Nanobody design review: S-ribosylhomocysteine lyase

Target, S-ribosylhomocysteine lyase from the Terrabacteria group: MKKEVTVESFELDHTIVKAPYIRLISEEVGPKGDIITNFDIRLIQPNENAMDTAGLHTIEHLLAKLIRQRIDGLIDCSPFGCRTGFHMIMWGKQDSEKIAQVIKSSLEEIAEGITWEDVPGTTIESCGNYKDHSLHSAKEWAKLILSQGISTDAFERKPI

Starting nanobody: QVQLQESGGGLVQPGGSLRLSCSASGSIFRINTMGWYRQALGKQRELVANIRSRGGTFYIDSVKGRFTISRDNAKNMVYLQMNSLKPEDTAVYFCNADATLPGDPDREYFYWGQGTQVTVSS

In silico complex, binder last:
């Protein structure tokens, strides 16, 4: 039996996308019928810039909490290795515009309301690199991303 | 287990005011953030306001200057004072709390109330 194997991230032409955006990558159906939806949360224009590790790390920890406060079904939201965004994995079918609103609202709270005490998992016990955090950097990235607008389309800017 | 109980919803004319209350009870180690979310008919649930245990607040733009969130940590209560209400504020309002339990004080869980209807009728 032949298995068809694709790596979706290698099939995207990163030179034609216009960040920041939310992109539906795929909907996967498991052997028992459960649906997993994958999103590309691209915050930084690929090959032009990347988030610093400390800012990215703090945003990762905050998004884990802030997304769960806004929508059910988050499995994980992990940074891309290139530090331009996040891979977001959800239970069930998901609406890209709803996901974009969730990300926008989360970044707005980072920019305006979050304090260091609100950042989860910042101890040597709860974090694998607990010294590599910057709430200041996280807030500055959030402000910049919001000023550019988060598009519901990866190729043609439709900011919300 | 943590239970959230809302009260204070109702029918009000445009320009009117309502005050929502929410109490948290049950087996609680710590309550961090409390907040209010709303869902209008046929729409997605949206954040309205959050308040941190140390008092820091966040409001969405559409309610800034009209709504005030406050909390009483000793009573595990959160309040939403809603002034200058508009028809677009019509929704079911849900209380939310980010809390930890005595058996696992480092793991946060999100709890939701059953909701209270706010209707602003012109």
């Amino acid at each position: 039996m032949k298995k068809e194997v694709t790596v979706e991230s290698f099939e995207l032409d990163h030179t034609i996308v216009k960040a920041p955006y939310i992109r539906l990558i795929s909907e996967e159906v498991g052997p028992k019928g459960d649906i997993i939806t994958n999103f590309d949360i691209r915050l930084i224009q690929p090959n032009e810039n990347a988030m610093d590790t400390a800012g990215l790390h703090t945003i990762e920890h905050l998004l884990a909490k802030l997304i769960r406060q806004r929508i059910d079904g988050l499995i994980d939201c992990s940074p891309f290795g290139c530090r331009t965004g996040f891979h977001m994995i959800m239970w069930g079918k998901q609406d890209s515009e709803k996901i974009a609103q969730v990300i926008k609202s989360s970044l707005e709270e980072i920019a305006e309301g979050i304090t260091w005490e609100d950042v989860p998992g910042t101890t040597i016990e709860s974090c694998g690199n607990y010294k590599d955090h910057s709430l200041h950097s996280a807030k500055e990235w959030a402000k910049l991303i919001l000023s550019q607008g988060i598009s519901t389309d990866a190729f043609e800017r439709k900011p919300i | 287990q943590v239970q959230l109980q809302e009260s204070g919803g109702g029918l009000v004319q445009p320009g009117g005011s309502l005050r929502l209350s929410c109490s948290a009870s049950g087996s609680i180690f710590r309550i961090n953030t409390m907040g209010w979310y709303r869902q209008a008919l046929g729409k997605q649930r949206e954040l309205v306001a959050n308040i941190r245990s140390r008092g820091g607040t966040f409001y969405i733009d559409s309610v800034k200057g009209r709504f005030t969130i406050s909390r009483d940590n000793a009573k595990n209560m959160v309040y939403l004072q809603m002034n200058s209400l508009k028809p677009e504020d019509t929704a079911v309002y849900f209380c939310n709390a980010d809390a930890t339990l005595p058996g696992d004080p480092d793991r946060e869980y999100f709890y939701w109330g059953q909701g209270t209807q706010v209707t602003v009728s012109s």

The site combines helical stretches and loops, with a basic and polar patch around target K65, R68 and Q69 and an acidic patch of target E108, E109, E112, E117 and D118. At the start, the binder's CDR2 faces the acids, CDR3 meets the K65 patch, and the framework reaches target Q69, D72 and K98. Numbering is sequential along each chain, not an antibody scheme, and all mutations are in the binder.

Every structure and outcome here comes from computation, not from experiment. Each candidate is built on and compared with the baseline, the best design up to that point.

Candidate 1 is S53R/E108L. In CDR2, S53 has no steady contact, and in CDR3, the binder's E108 only grazes target K65. Predicted binding is stronger, and both mutations enter the baseline. R53 forms a salt bridge with target E117, and L108 packs against target P120. Binder R52 also gains a hydrogen bond to the backbone of target G113. A cation beside an acid and a nonpolar group beside proline are both plausible gains, though their shares cannot be separated.

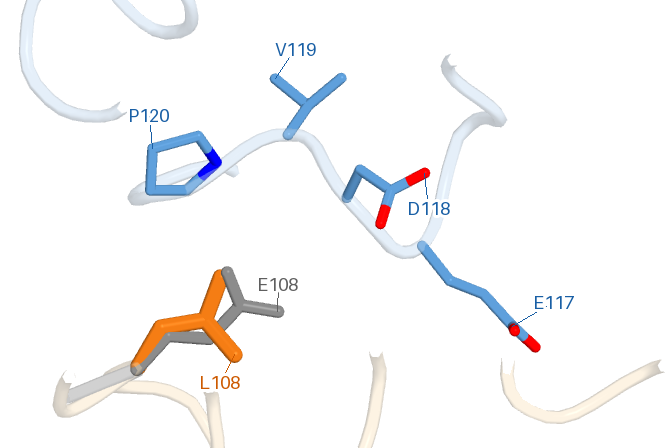
E108L near target E117, D118, V119 and P120, with the old binder laid onto the new pose, the old side chain gray, the new one orange and target residues blue. These views use one predicted model apiece and draw its polar contacts as dashes; some don't hold up in repeat predictions, and the text doesn't count them.

Candidate 2 is R52Y/R54G, both in CDR2. R52 makes salt bridges to target E109 and D118 and bonds to the G113 backbone, while R54 now only brushes target E117. The candidate ranks lower. Y52 hydrogen-bonds to target E109 and packs on its neighbors, and G54 stays marginal. The ring fits, but it probably cannot make up for the positive charge removed from this acidic patch.

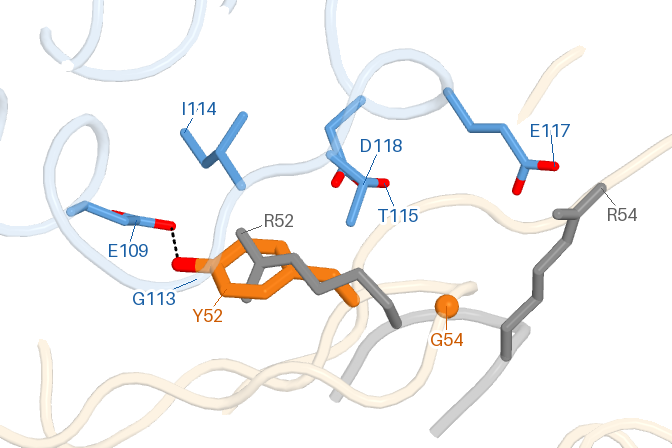
R52Y/R54G beside target E109, G113, I114, E117 and D118.

Candidate 3, N96R/F110L, changes CDR3, where N96 hydrogen-bonds to target Q69 and F110 rests on target K65. Computed binding goes down sharply. R96 reaches the backbone of target R68, but the pose shifts, L110 has no steady partner, and binder D98 loses its salt bridge to target K65. A long cation may sit badly in this already basic patch.

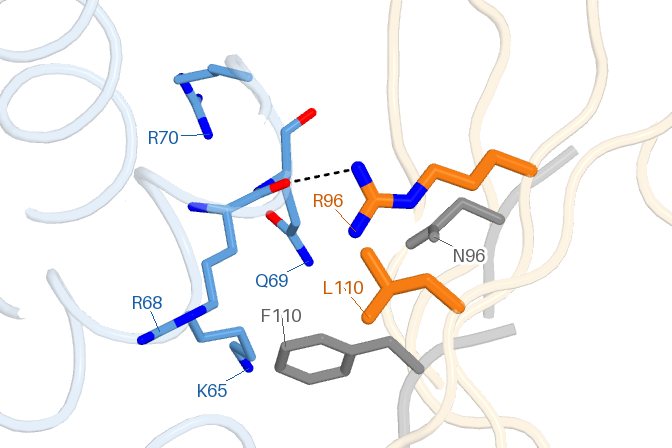
N96R/F110L with target K65, R68, Q69 and R70.

Candidate 4 is T33D/R53N. T33, in CDR1, hydrogen-bonds to target D118, and R53 pairs with target E117. Predicted binding is weaker. In a shifted pose, D33 gains a salt bridge to target K65 and a bond to Q69, but lies close to the like charge of D118. N53 makes no steady contact. Repulsion and the lost E117 pairing may together outweigh the new bonds.

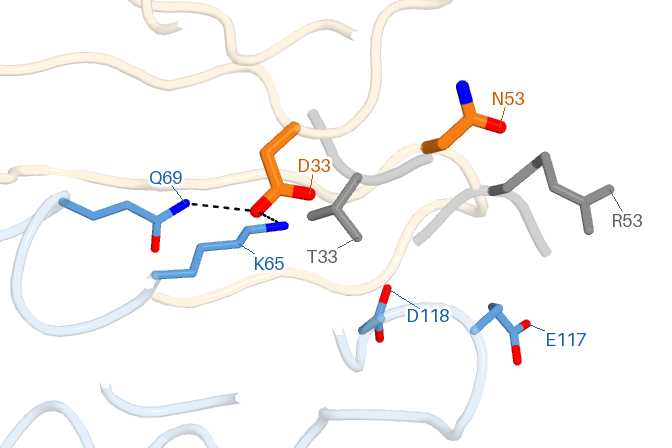
T33D/R53N near target K65, Q69, E117 and D118.

Candidate 5 combines N32Y/R53A/F110Y. N32, in CDR1, lies at the fringe of target E117, R53 bridges to that acid, and F110 packs on target K65. This one ranks below the baseline. Y110 keeps the packing, extends it to target Q69 and bonds to the K65 backbone, but Y32 and A53 find no steady partner. The missing E117 salt bridge is the likeliest cost.

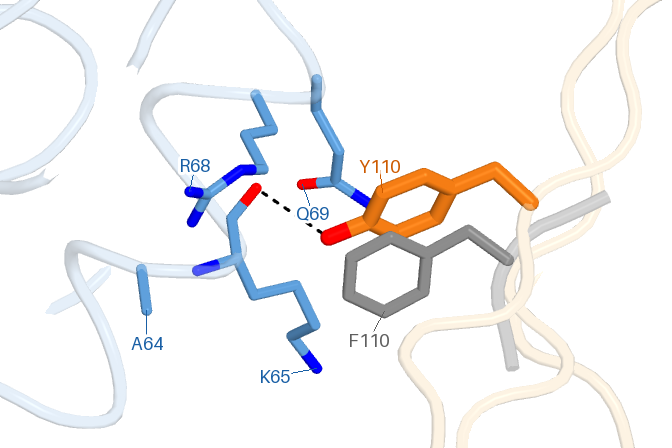
F110Y among target A64, K65, R68 and Q69.

Candidate 6, R52Q/F110K, replaces the arginine that pairs with target E109 and D118 and the ring that lies against target K65. It ranks far lower. No reliable pose emerges, so new contacts cannot be read. On chemical grounds, glutamine gives up the salt bridges, and lysine may be repelled by target K65.

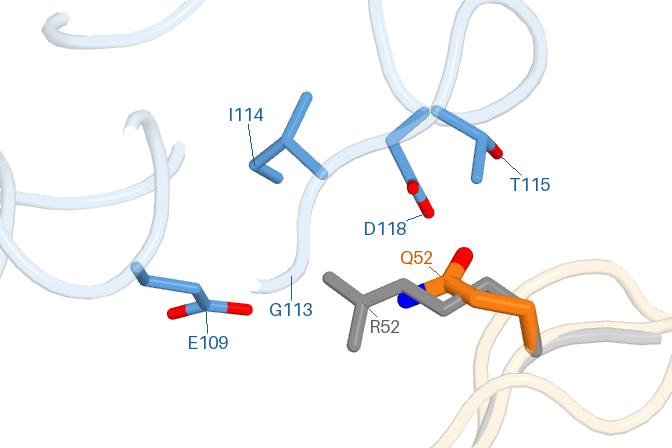
R52Q near target E109, G113 and D118, with the variant laid onto the earlier design's pose.

Candidate 7 is R53K/R54Y/N96T. R53 pairs with target E117, R54 skims it, and N96 bonds to target Q69. Predicted binding is much weaker. K53 and Y54 hardly reach E117, T96 has no steady contact, and binder L108 and F110 lose their packing. Lysine keeps the charge at 53 without keeping the bridge, so arginine's reach may matter, although the losses extend well beyond that position.

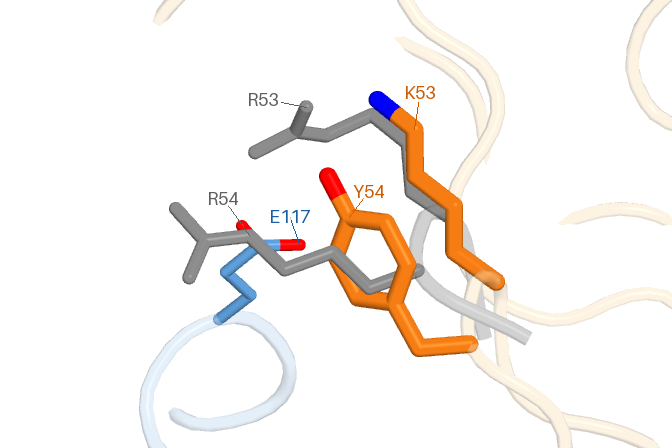
R53K/R54Y beside target E117.

Candidate 8 is T33I/R52N/R53G. The old residues all engage the acidic patch: T33 bonds to target D118, R52 pairs with E109 and D118, and R53 with E117. Computed binding drops steeply. I33 packs on target D118, N52 hydrogen-bonds to it and to the G113 backbone, and G53 has no steady contact. Neutral contacts appear to be a poor substitute for salt bridges here.

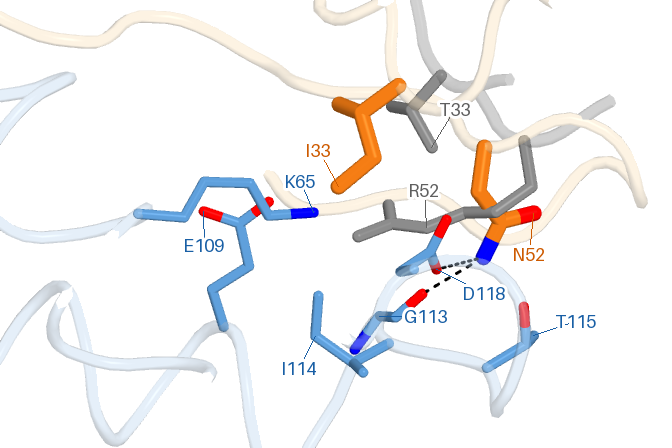
R52N/T33I with target K65, E109, G113 and D118.

Candidate 9, R52S/F58H, alters the same arginine and the CDR2 ring that spreads over target E108, E109, E112 and G113. The result ranks far below the baseline. S52 makes only glancing contact. H58 still packs on target E108 and E109 and hydrogen-bonds to E112, so the larger loss is probably at 52, where serine is short and uncharged.

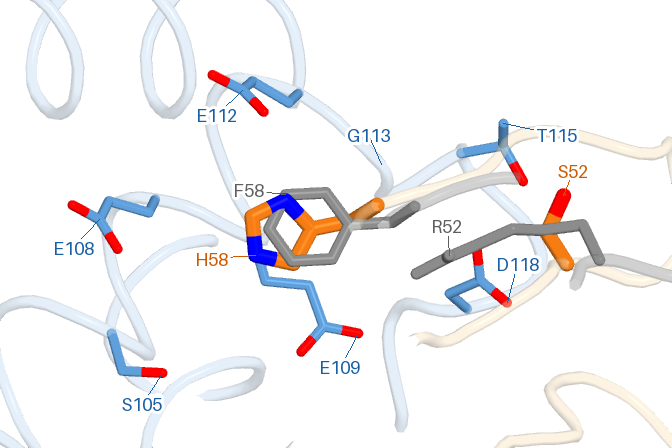
F58H/R52S facing target E108, E109, E112, G113 and D118.

Candidate 10 is N32R/D104E/F110L. N32 grazes target E117, D104 in CDR3 has no steady contact, and F110 packs on target K65. It ranks higher and becomes the baseline. R32 remains at the edge of E117, E104 brushes target S126, and L110 holds the K65 packing. Binder P102 gains a backbone hydrogen bond to target S126, and binder P105 packs there too. This added CDR3 contact may explain the gain, though no single mutation can be credited. Leucine evidently can serve at 110, which casts suspicion on N96R in candidate 3.

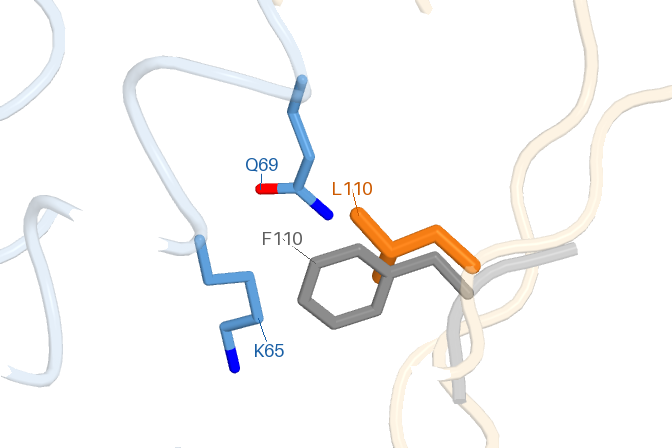
F110L next to target K65 and Q69.

Candidate 11 is R52T/D98N/P102N. R52 holds target E109, G113 and D118. D98 pairs with target K65, though it sits near the like-charged D118, and the P102 backbone bonds to target S126. Predicted binding falls a long way, with no dependable pose. Removing charged partners for both patches probably costs more than any relief of repulsion, and losing proline may also loosen CDR3.

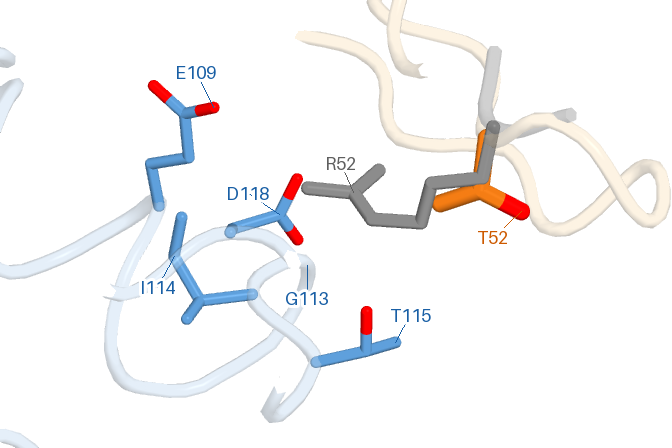
R52T near target E109, G113 and D118, with the variant laid onto the earlier design's pose.

Candidate 12 is R32W/F58W. R32 lightly touches target E117, and F58 covers target E108, E109, E112 and G113. Computed binding goes down markedly. W32 packs on E117, but W58 retains only E109, and binder T33, N96 and P102 lose their hydrogen bonds to the target. The bulkier rings may keep the surfaces from settling together.

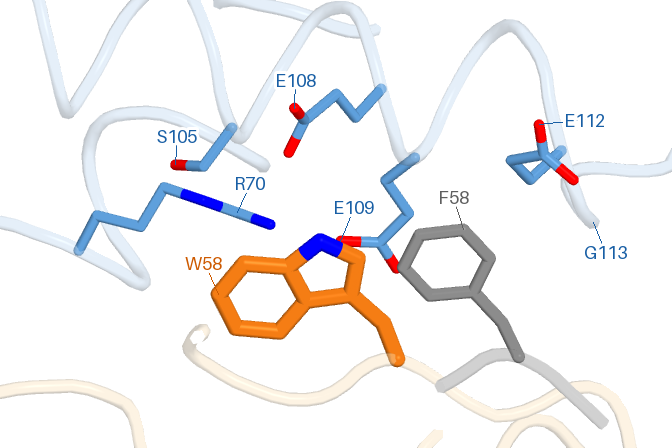
F58W beside target E108, E109, E112 and G113.

Candidate 13 is N50K/D106G. N50, in CDR2, hydrogen-bonds to target E109, while D106, in CDR3, has no steady contact. Computed binding goes up, and both mutations are carried forward. K50 makes a salt bridge with target E109 and reaches the G113 backbone, which likely outweighs the hydrogen bonds that binder T33 and N96 give up. G106 has no steady contact either, but an indirect effect through loop shape or charge remains possible.

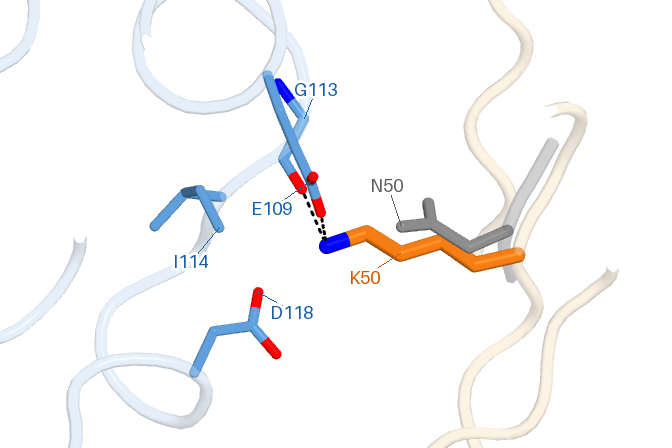
N50K with target E109, G113, I114 and D118.

Candidate 14 is R52Y/E104M. In this baseline R52 pairs with target D118 and bonds to the G113 backbone, and E104 just reaches target S126. Predicted binding is far weaker. Y52 bonds to target E109 and G113 and packs broadly, while M104 has no steady partner. The pose shifts, and framework contacts with target R70, K98 and V102 are lost or rearranged. Even with K50 nearby, tyrosine seems unable to stand in for arginine.

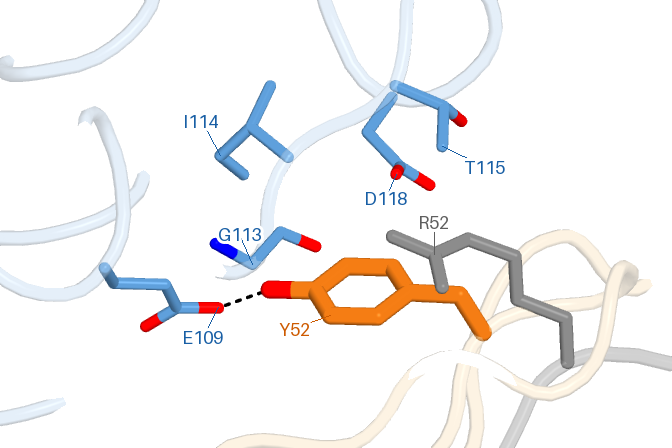
R52Y against target E109, G113, I114 and D118.

Candidate 15 is R52H/D98Q/T100M. R52 and D98 form salt bridges with target D118 and K65 respectively, and T100, in CDR3, skirts target P120. The candidate ranks much lower, and its pose is too uncertain to interpret. Histidine is mostly uncharged at neutral pH and glutamine is neutral, so both bridges are presumably gone. The role of M100 is unknown.

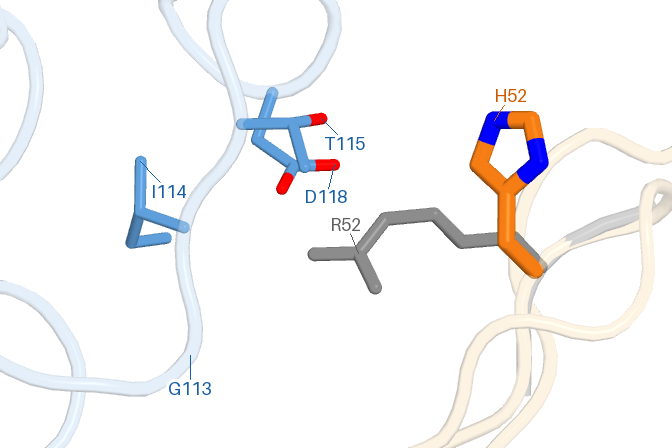
R52H near target G113, I114 and D118, with the variant laid onto the earlier design's pose.

Candidate 16, N96V/G103L, changes lightly engaged CDR3 residues: N96 now only grazes target Q69, and G103 passes close to target T123, E125 and S126. Computed binding declines heavily. Neither new side chain has a steady contact, and binder P102 and P105 let go of target S126. Glycine may permit a turn that leucine disfavors, although V96 could also disturb the loop from its base.

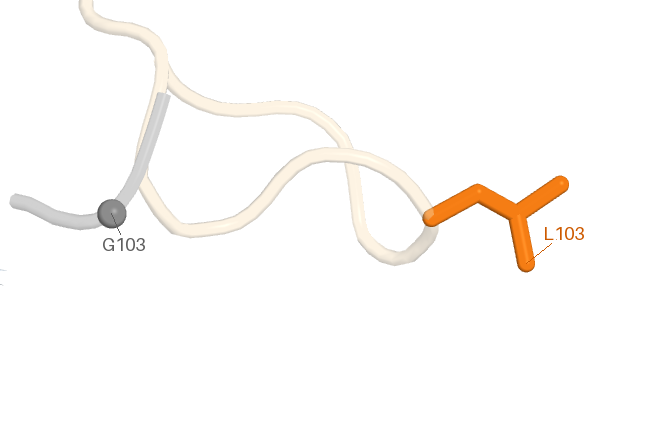
G103L, with the old binder laid onto the new pose and no target residue close enough to draw.

Candidate 17 is T33S/D98S. T33 now has only a faint contact with target D118, while D98 pairs with target K65. Predicted binding is much weaker, and no pose can be trusted. Since the change at 33 is conservative and R52 is intact, this is the clearest hint that the acid at 98 helps anchor the binder.

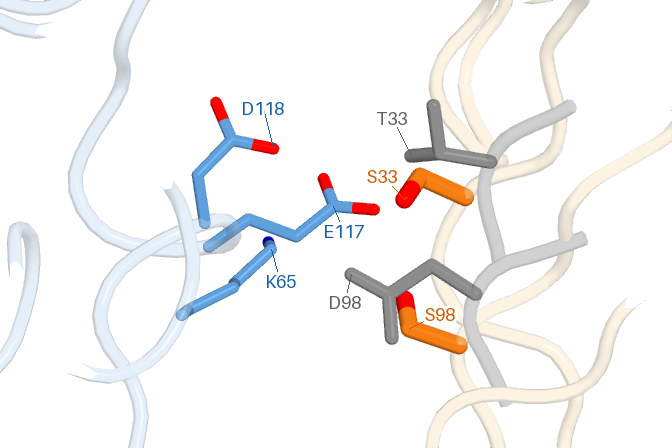
D98S/T33S near target K65, E117 and D118.

Candidate 18, R32N/K50N, returns both positions to their starting residues. R32 now bonds to the backbone of target E117, and K50 to target E109 and the G113 backbone. The candidate ranks lower. N32 only brushes E117, and N50 keeps a neutral bond to E109. Binder R52 regains its E109 bridge and T33 its D118 bond, but P102 loses target S126. The acidic patch seems to prefer the longer, positive side chains.

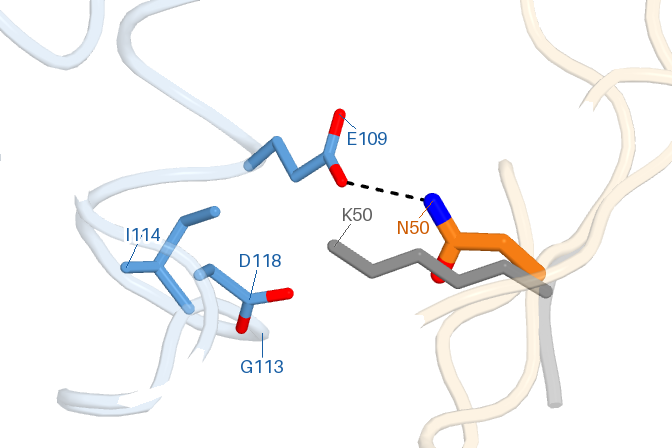
K50N beside target E109, G113, I114 and D118.

The best design overall is candidate 13, which carries N32R/N50K/S53R/D104E/D106G/E108L/F110L. It ranks far above the start and has a confidently predicted interface.

Final nanobody: QVQLQESGGGLVQPGGSLRLSCSASGSIFRIRTMGWYRQALGKQRELVAKIRRRGGTFYIDSVKGRFTISRDNAKNMVYLQMNSLKPEDTAVYFCNADATLPGEPGRLYLYWGQGTQVTVSS

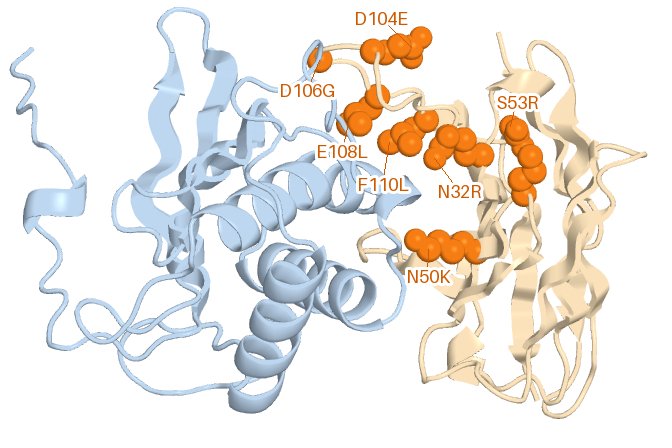
The whole final complex, with the target pale blue, the binder pale orange and side chains that differ from the start as orange spheres.

Against this target, the predictions favor long, positive side chains facing the acidic patch: binder K50 for target E109, R52 for D118, both also bonding to the G113 backbone, and R32 for the E117 backbone. R53 is worth keeping, since every candidate replacing it ranks lower, although its E117 bridge is not among the final contacts. The basic patch calls for the opposite charge, with binder D98 pairing with target K65.

Around these charges, the predictions favor moderately sized nonpolar groups: binder F58 over target E109, E112 and G113, L108 on K65 and P120, and L110 on K65. They also favor a CDR3 turn, P102 through P105, that reaches target S126. The framework contributes through binder Y37 and W112 on target Q69, R45 on R68 through R70 and D72, L47 on E109, and G42 and Q44 on K98 and V102.

The changes to avoid, as far as the predictions go, are neutral residues at binder 52 or 98, an acid at 33 beside target D118, cations at 96 or 110 beside the basic patch, and extra bulk at 58 or 103. All were tried alongside other mutations, so each preference is an inference, best supported at 52 and 98, where different replacements repeatedly accompany weaker predicted binding.